# Side-chain changes in a minibinder against Cys-tRNA(Pro)/Cys-tRNA(Cys) deacylase

A lone phenylalanine stands out among the small hydrophobic and polar residues of this site on Cys-tRNA(Pro)/Cys-tRNA(Cys) deacylase from Alphaproteobacteria. Facing it is a helical minibinder of 65 residues. All structures and effects described here come from computation, with no experimental measurement.

Target: MSKTTRATQTLQQAGISFSVHAYEYDPNAERIGLQAAEAMGADPSSVLKTLMVLVDNKPACVILPSDQEVNLKKLASILGGKAAQMMKPTDAERVTGYHVGGISPFGQKKCVPTVLEQSAFEHTQVFMNGGQRGLQVKLDPHAAAAVLDAKVAGVI

Starting binder: ESEREIAERELRLVLRFMRRQGFPRRERRILRRAYRVYAAFGAYERFLEFLPTFRVRIFLRRALE

Predicted starting complex, target first:
């Protein structure tokens, strides 16, 4: 483990097997959400993105394939709320303690309700943000959901 | 014996081991949650593959602290 973040420390302390994968982050990429998959030569459906949202004005986290869009109505319903919207980038940084582009679901400053898209489980391993721009962790989605106490559901 | 029954027995054994070794409730809860996720997908064989690695990692982490 040549790189250490709150995310990698969280996984290590939880006893979870994972590997660290770095890529050259380009803040000017046309499709920032897909650049990790392209740079790593990974199936975009196995490279998950982490989005911070508000469900009835309360922070929540949703994790889904980078080549998909979140269905905010489904997300709100899954979390027992009426409406969901994307969190402002500055609020996402404040709540999570990460910088945009490097927001990991692991090791966030505040524990928030988390949903992991069920189609991620079609893969034996997935990539998730490692808590730093250009850093990914690769792990079993079942183990990821366990660490995150995530609800597994369809949010696409 | 089914894979489900084997997985449940192994889960109980590891949880008892962790309790005897003084692992905090939070860490034991991670294992319980892992089982529930694998079980929800019917993936008991995958859980049985996960479990030995988890055991080694938590033991080594504890031993090196």
């Amino acid at each position: 483990m040549s790189k250490t973040t709150r995310a990698t420390q969280t996984l290590q302390q939880a006893g979870i097997s994972f590997s660290v994968h770095a890529y050259e982050y380009d803040p000017n990429a046309e499709r920032i959400g897909l650049q990790a998959a392209e740079a790593m030569g990974a199936d975009p459906s196995s490279v998950l993105k982490t989005l911070m949202v508000l469900v009835d004005n309360k922070p929540a986290c949703v994790i889904l394939p980078s080549d998909q869009e979140v269905n905010l109505k489904k997300l709100a319903s899954i979390l027992g709320g009426k409406a969901a919207q994307m969190m402002k980038p500055t609020d996402a940084e404040r709540v999570t303690g990460y910088h945009v582009g490097g927001i990991s679901p692991f090791g966030q400053k505040k524990c928030v309700p988390t949903v992991l898209e069920q189609s991620a489980f079609e893969h034996t391993q997935v990539f998730m943000n490692g808590g730093q721009r250009g850093l990914q962790v690769k792990l079993d989605p079942h183990a990821a959901a366990a660490v995150l106490d995530a609800k597994v559901a369809g949010v696409i | 014996e089914s894979e489900r029954e084997i997985a449940e027995r192994e889960l109980r054994l590891v949880l008892r081991f962790m309790r005897r070794q003084g692992f905090p409730r939070r860490e034991r809860r991670i294992l319980r949650r892992a089982y529930r996720v694998y079980a929800a997908f019917g993936a008991y064989e995958r859980f049985l593959e996960f479990l030995p690695t988890f055991r080694v990692r938590i033991f080594l982490r504890r031993a090196l602290e």

Binder helix 2 lays Val37 and Phe41 against target Phe121 and pairs Arg33 with target Asp149. Binder Tyr38 and Arg46 share target Asp140, while helix 3 runs along target residues Gln13 to Ser17. Each step changes the incumbent, the best binder so far, and is compared with it.

## Step 1

Changing Glu27 to His gives a predicted gain. The helix 2 glutamate only grazes target Gln13, whereas histidine hydrogen-bonds to that residue's backbone and rests against Ala14. This apparently outweighs the loss of binder Arg61's hydrogen bond to the same backbone. His27 is carried forward.

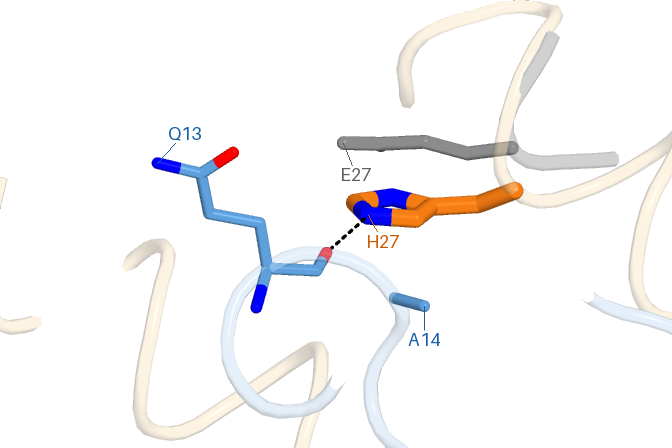
Glu27 to His beside target Gln13 and Ala14, with the old side chain gray, the new one orange and target residues blue. Dashes in these pictures mark polar contacts in a single prediction; only those that persist from model to model count as bonds in the text.

## Step 2

With His27 to Gly, Val37 to Gly, Phe41 to His and Ile58 to Val, computed binding goes down sharply. Positions 27 and 58 disengage, and the binder shifts. Gly37 trades packing against target Phe121, His142 and Ala145 for a backbone hydrogen bond to His142, and His41 loses target Val152. Reduced hydrophobic contact and helix-loosening glycines may both contribute.

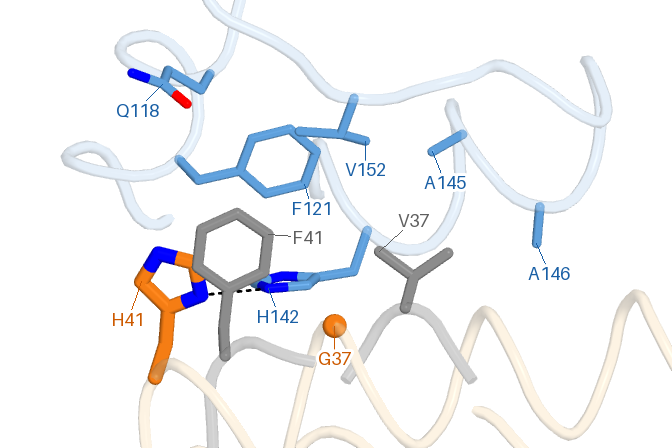
Phe41 to His and Val37 to Gly near target Phe121, His142 and Val152.

## Step 3

Ile30 to Glu, Arg33 to Gln, Phe41 to Met and Phe50 to Arg bring a large predicted loss. The variant cannot be placed reliably. Charges replace hydrophobic groups that face target Ala14 and Ile16, and glutamine cannot form the salt bridge to Asp149, but these possible causes are inseparable.

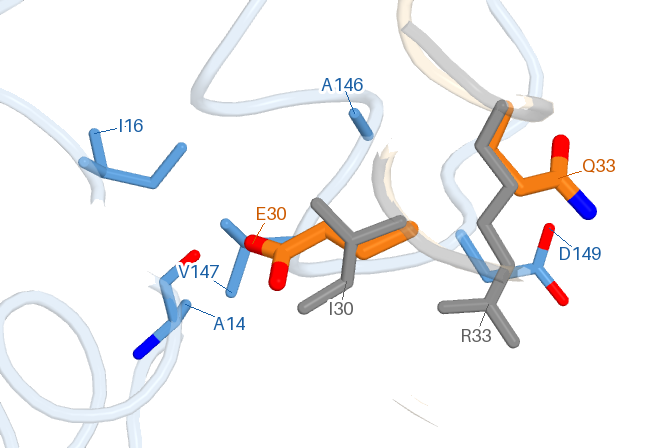
Arg33 to Gln and Ile30 to Glu, overlaid on the incumbent's pose near target Ala14 and Asp149.

## Step 4

Phe41 to Leu is predicted to bind worse. Phenylalanine spans target Phe121 and Val152, while leucine reaches only Phe121. The larger aromatic ring seems to cover this hydrophobic patch better.

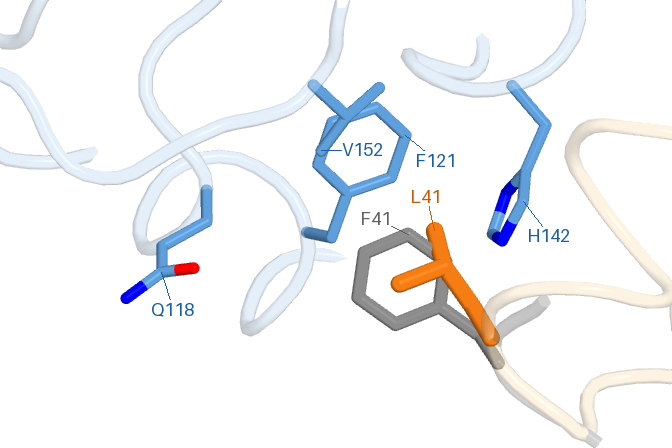
Phe41 to Leu beside target Phe121 and Val152.

## Step 5

Predicted affinity decreases greatly with Ala34 to Ile. This helix 2 alanine just brushes target Ala146, and isoleucine presses against both Ala143 and Ala146. However, binder Ile30 leaves target Ala14, and binder Arg46 loses its bonds to Thr124 and Asp140. The added bulk probably wedges the surfaces apart.

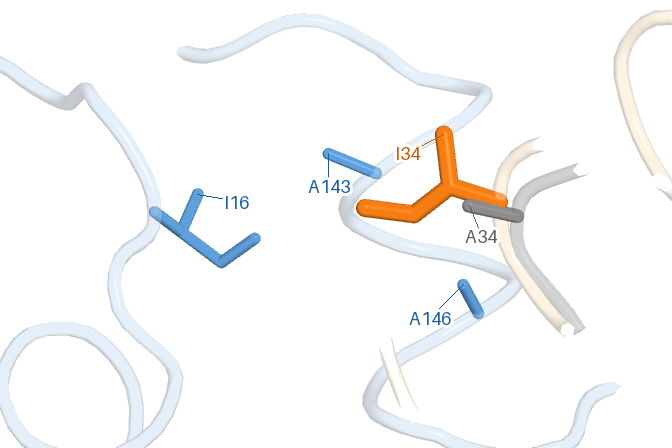
Ala34 to Ile facing target Ala143 and Ala146.

## Step 6

Ala43 to Val leaves computed binding essentially unchanged. In the loop between helices 2 and 3, valine turns a marginal contact with target His142 into a fuller one, without evident benefit. The incumbent keeps Ala43.

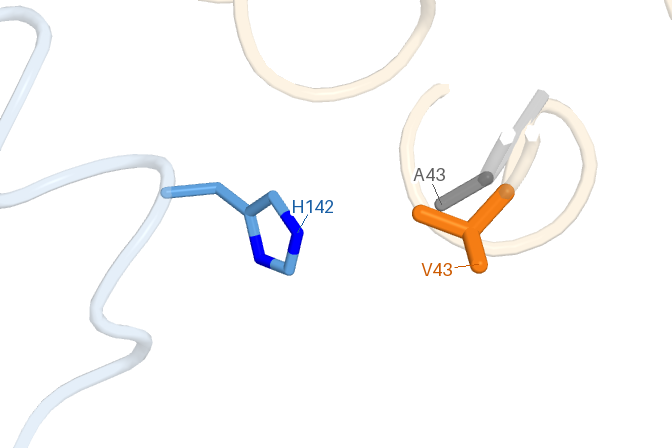
Ala43 to Val next to target His142.

## Step 7

The modelled interaction gets much weaker with Phe54 to Ser. The helix 3 ring lies over target Gly15, while serine makes no lasting contact, and binder Arg57 also comes away from Gly15 and Ser17. Glycine leaves its backbone exposed, so a broad ring may both cover it and steady neighbouring contacts.

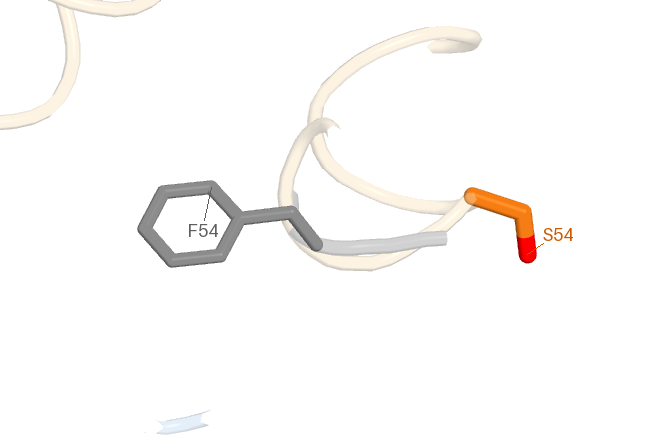
Phe54 to Ser, with the old binder overlaid on the new pose.

## Step 8

Ala34 to Val, Val37 to Phe, Phe50 to Ala and Arg61 to Lys produce a large predicted loss. No dependable binding geometry emerges. Crowding near target Ala145 and Ala146 is plausible, as is lost cover over Ile16, but neither is tested alone here.

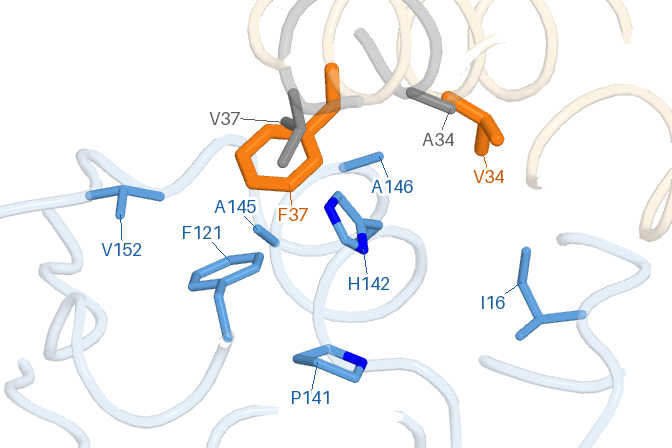
Val37 to Phe and Ala34 to Val near target Phe121, His142 and Ala146.

## Step 9

Together, Arg26 to Tyr, Ile30 to Phe, Ala43 to Ile and Arg46 to Glu send computed binding steeply down. Phe30 reaches target Ile16, Ala146 and Val147, and Ile43 meets His142, but the salt bridges to target Asp140 and Asp149 disappear, as do hydrogen bonds to Thr124 and Gln13. The extra packing apparently cannot compensate, and Asp140 may repel binder Glu46.

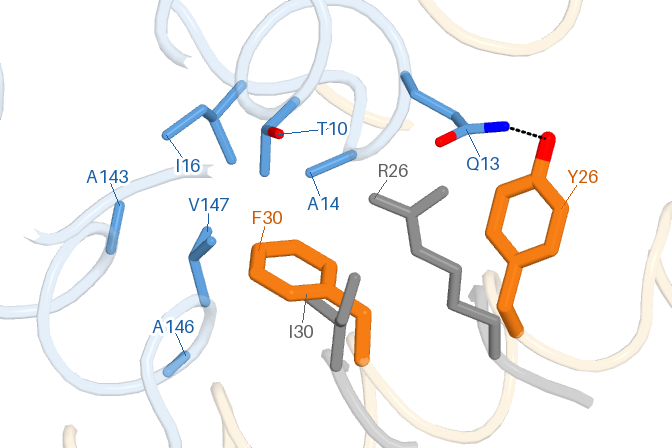
Ile30 to Phe and Arg26 to Tyr near target Gln13, Ile16 and Val147.

## Step 10

Arg46 to Leu is predicted to bind far worse. From helix 3, arginine forms a salt bridge with target Asp140 and a hydrogen bond to the Thr124 backbone. Leucine can make neither and merely skims His142. Losing these polar links with nothing in their place likely explains the drop.

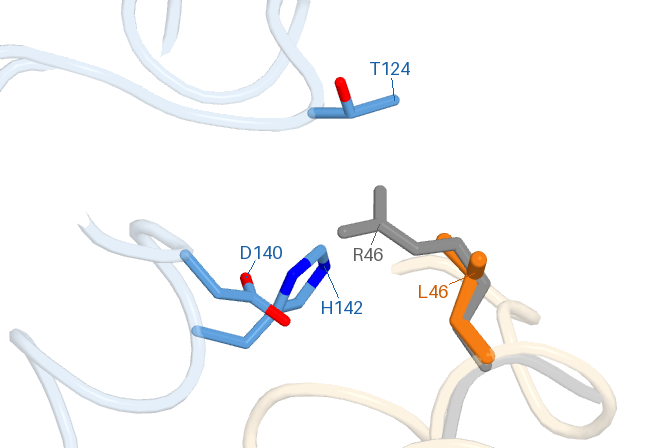
Arg46 to Leu beside target Thr124, Asp140 and His142.

## Step 11

Tyr38 to Trp causes a large predicted loss. Both rings sit against target Asp140 and His142, but only tyrosine hydrogen-bonds to Asp140. Binder Arg46 also loses its bond to the target Thr124 backbone, suggesting that this spot needs the hydroxyl or tolerates extra bulk poorly.

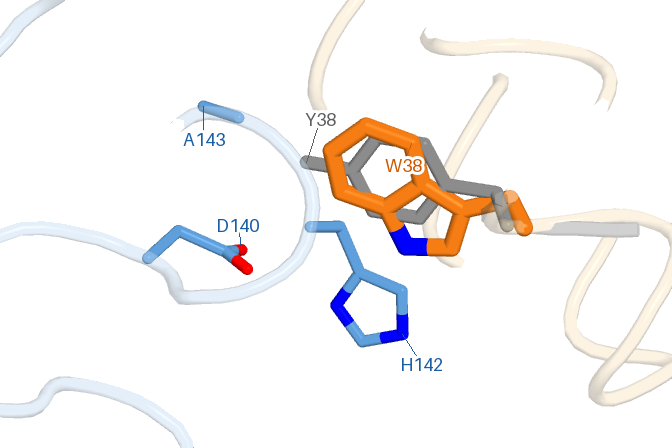
Tyr38 to Trp against target Asp140 and His142.

## Step 12

Predicted affinity decreases sharply with Arg33 to Val, Tyr38 to Lys, Arg46 to Ser and Phe50 to Trp. The binder's placement becomes uncertain. The incumbent's partners for target Asp140 and Asp149 are all replaced, a likely cause, although the larger ring at position 50 could contribute.

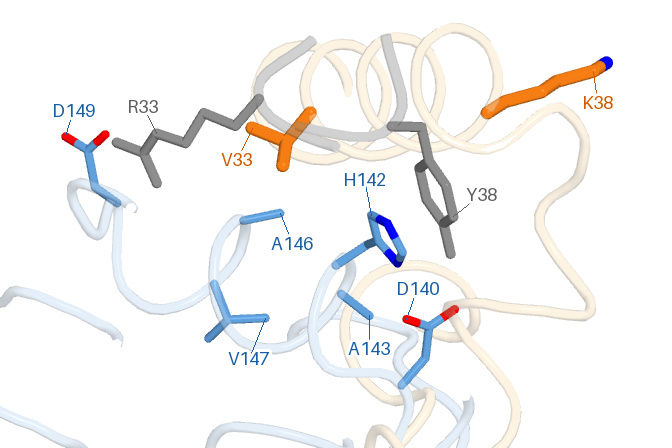
Arg33 to Val and Tyr38 to Lys, overlaid on the incumbent's pose near target Asp140 and Asp149.

## Step 13

With Arg26 to Tyr, Phe41 to Leu, Ala43 to Arg and Arg46 to Tyr, predicted affinity stays about level. Leu41 loses target Val152, and Tyr46 gives up the bonds to Thr124 and Asp140. Meanwhile Arg43 hydrogen-bonds to target His142 and the Phe121 backbone, and Tyr26 adds contact with Ala14. These additions may offset the losses, but the incumbent is retained.

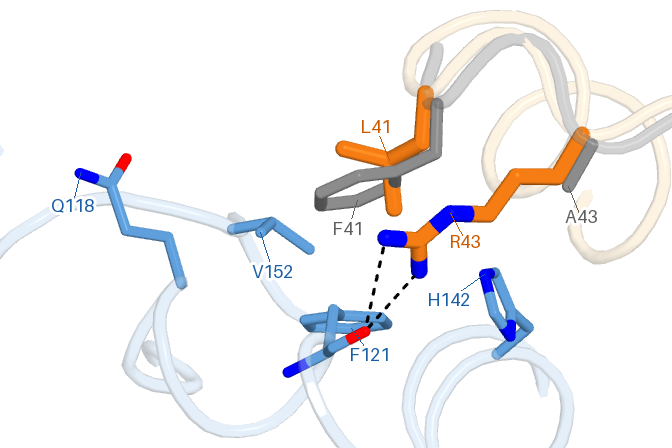
Phe41 to Leu and Ala43 to Arg near target Phe121 and His142.

## Step 14

Arg26 to Leu, Tyr38 to Trp, Arg46 to Lys and Phe50 to Tyr make the modelled interaction much weaker. Leu26 leaves target Gln13, Trp38 lacks the hydrogen bond to Asp140, and Tyr50 contacts Ala143 instead of Ile16. Lys46 finds no stable partner, hinting that positive charge alone does not reproduce arginine's contacts.

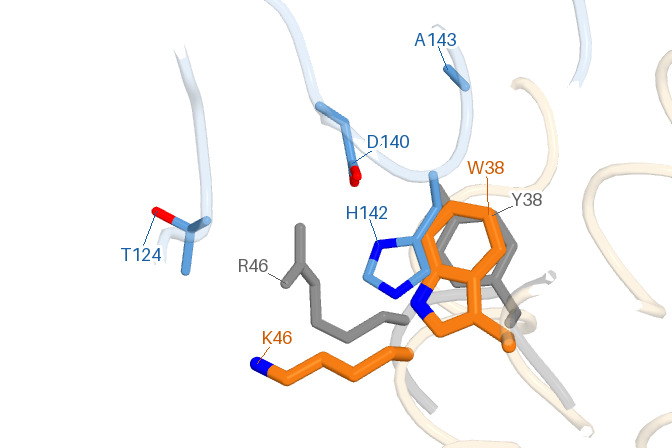
Tyr38 to Trp and Arg46 to Lys near target Thr124 and Asp140.

## Step 15

Computed binding goes down steeply with Arg57 to Phe. The helix 3 arginine lies along target Gly15 and Ser17, whereas phenylalanine keeps only Gly15. A long, flexible, polar side chain probably follows this loop better than a rigid ring.

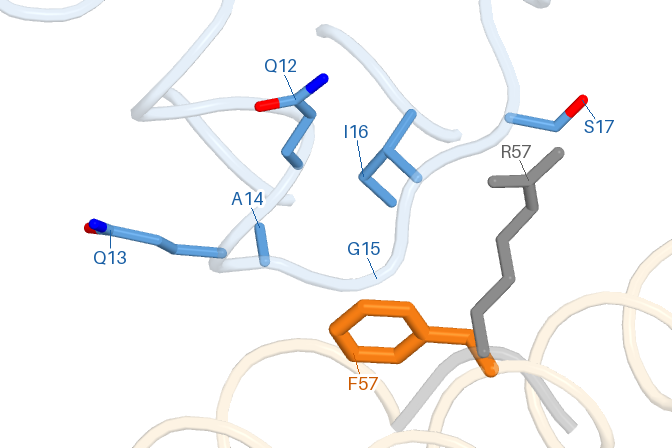
Arg57 to Phe beside target Gly15 and Ser17.

## Step 16

The variant with Val37 to Phe, Tyr38 to Trp, Ile58 to Phe and Arg61 to Ala is predicted to bind far worse. Its position is too uncertain to assign contacts. Trp38 is already unfavorable alone, and a neighbouring Phe37 may crowd target His142.

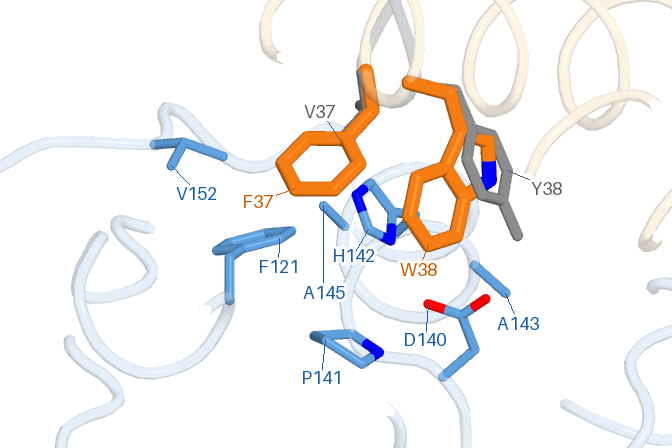
Val37 to Phe and Tyr38 to Trp, overlaid on the incumbent's pose near target Phe121, Asp140 and His142.

## Step 17

Arg26 to Gln, Thr53 to Asp, Arg55 to His and Ile58 to Thr give a predicted gain. Gln26 loosens the contact with target Gln13, Asp53 and Thr58 stay at the fringe, and His55 stays off the target. Elsewhere, binder Phe54 gains contact with target Ile16, and binder Arg57 hydrogen-bonds to Ser17. The changed residues' own contacts do not explain the gain, which may be indirect. All four changes are kept.

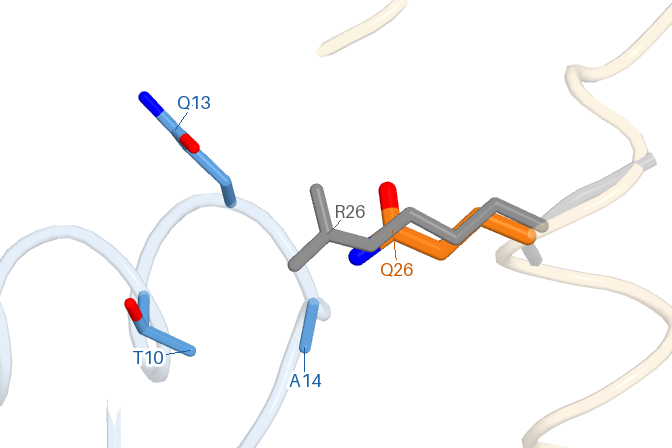
Arg26 to Gln beside target Gln13 and Ala14.

## The resulting design

The best design combines His27 with Gln26, Asp53, His55 and Thr58. It is predicted to bind far better than the starting binder, with a confidently modelled interface.

Final binder: ESEREIAERELRLVLRFMRRQGFPRQHRRILRRAYRVYAAFGAYERFLEFLPDFHVRTFLRRALE

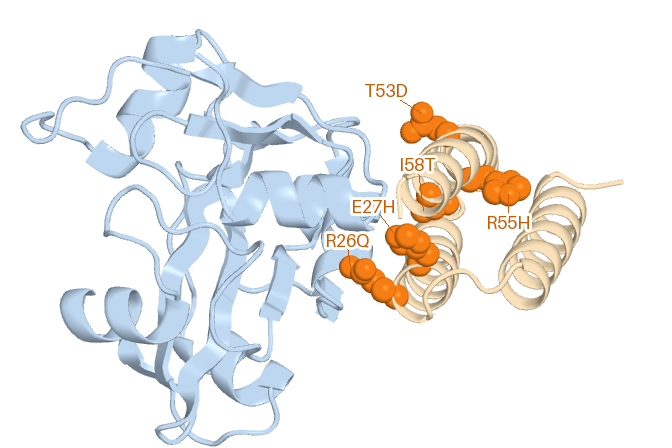
The final complex, with the target pale blue, the binder pale orange and side chains that differ from the start as orange spheres.

## What the predictions favor

The predictions favor hydrophobic cover flanked by polar anchors. On binder helix 2, this means Phe41 across target Phe121 and Val152, Tyr38 bonded to Asp140, a small residue at 34, and His27 at the Gln13 backbone. On helix 3, it means Arg46 at target Asp140 and Thr124, with aromatic Phe54 and flexible Arg57 along the loop from Gly15 to Ser17. Binder Ile30, Arg33, Val37 and Phe50 also line the interface, though none is changed alone.

The models disfavor bulk at 34, tryptophan at 38, smaller side chains at 41 or 54, and phenylalanine at 57. Replacing Arg46 is tolerated only in a combination that adds hydrogen bonds nearby, and extra packing alone does not appear to repay the loss of the polar anchors.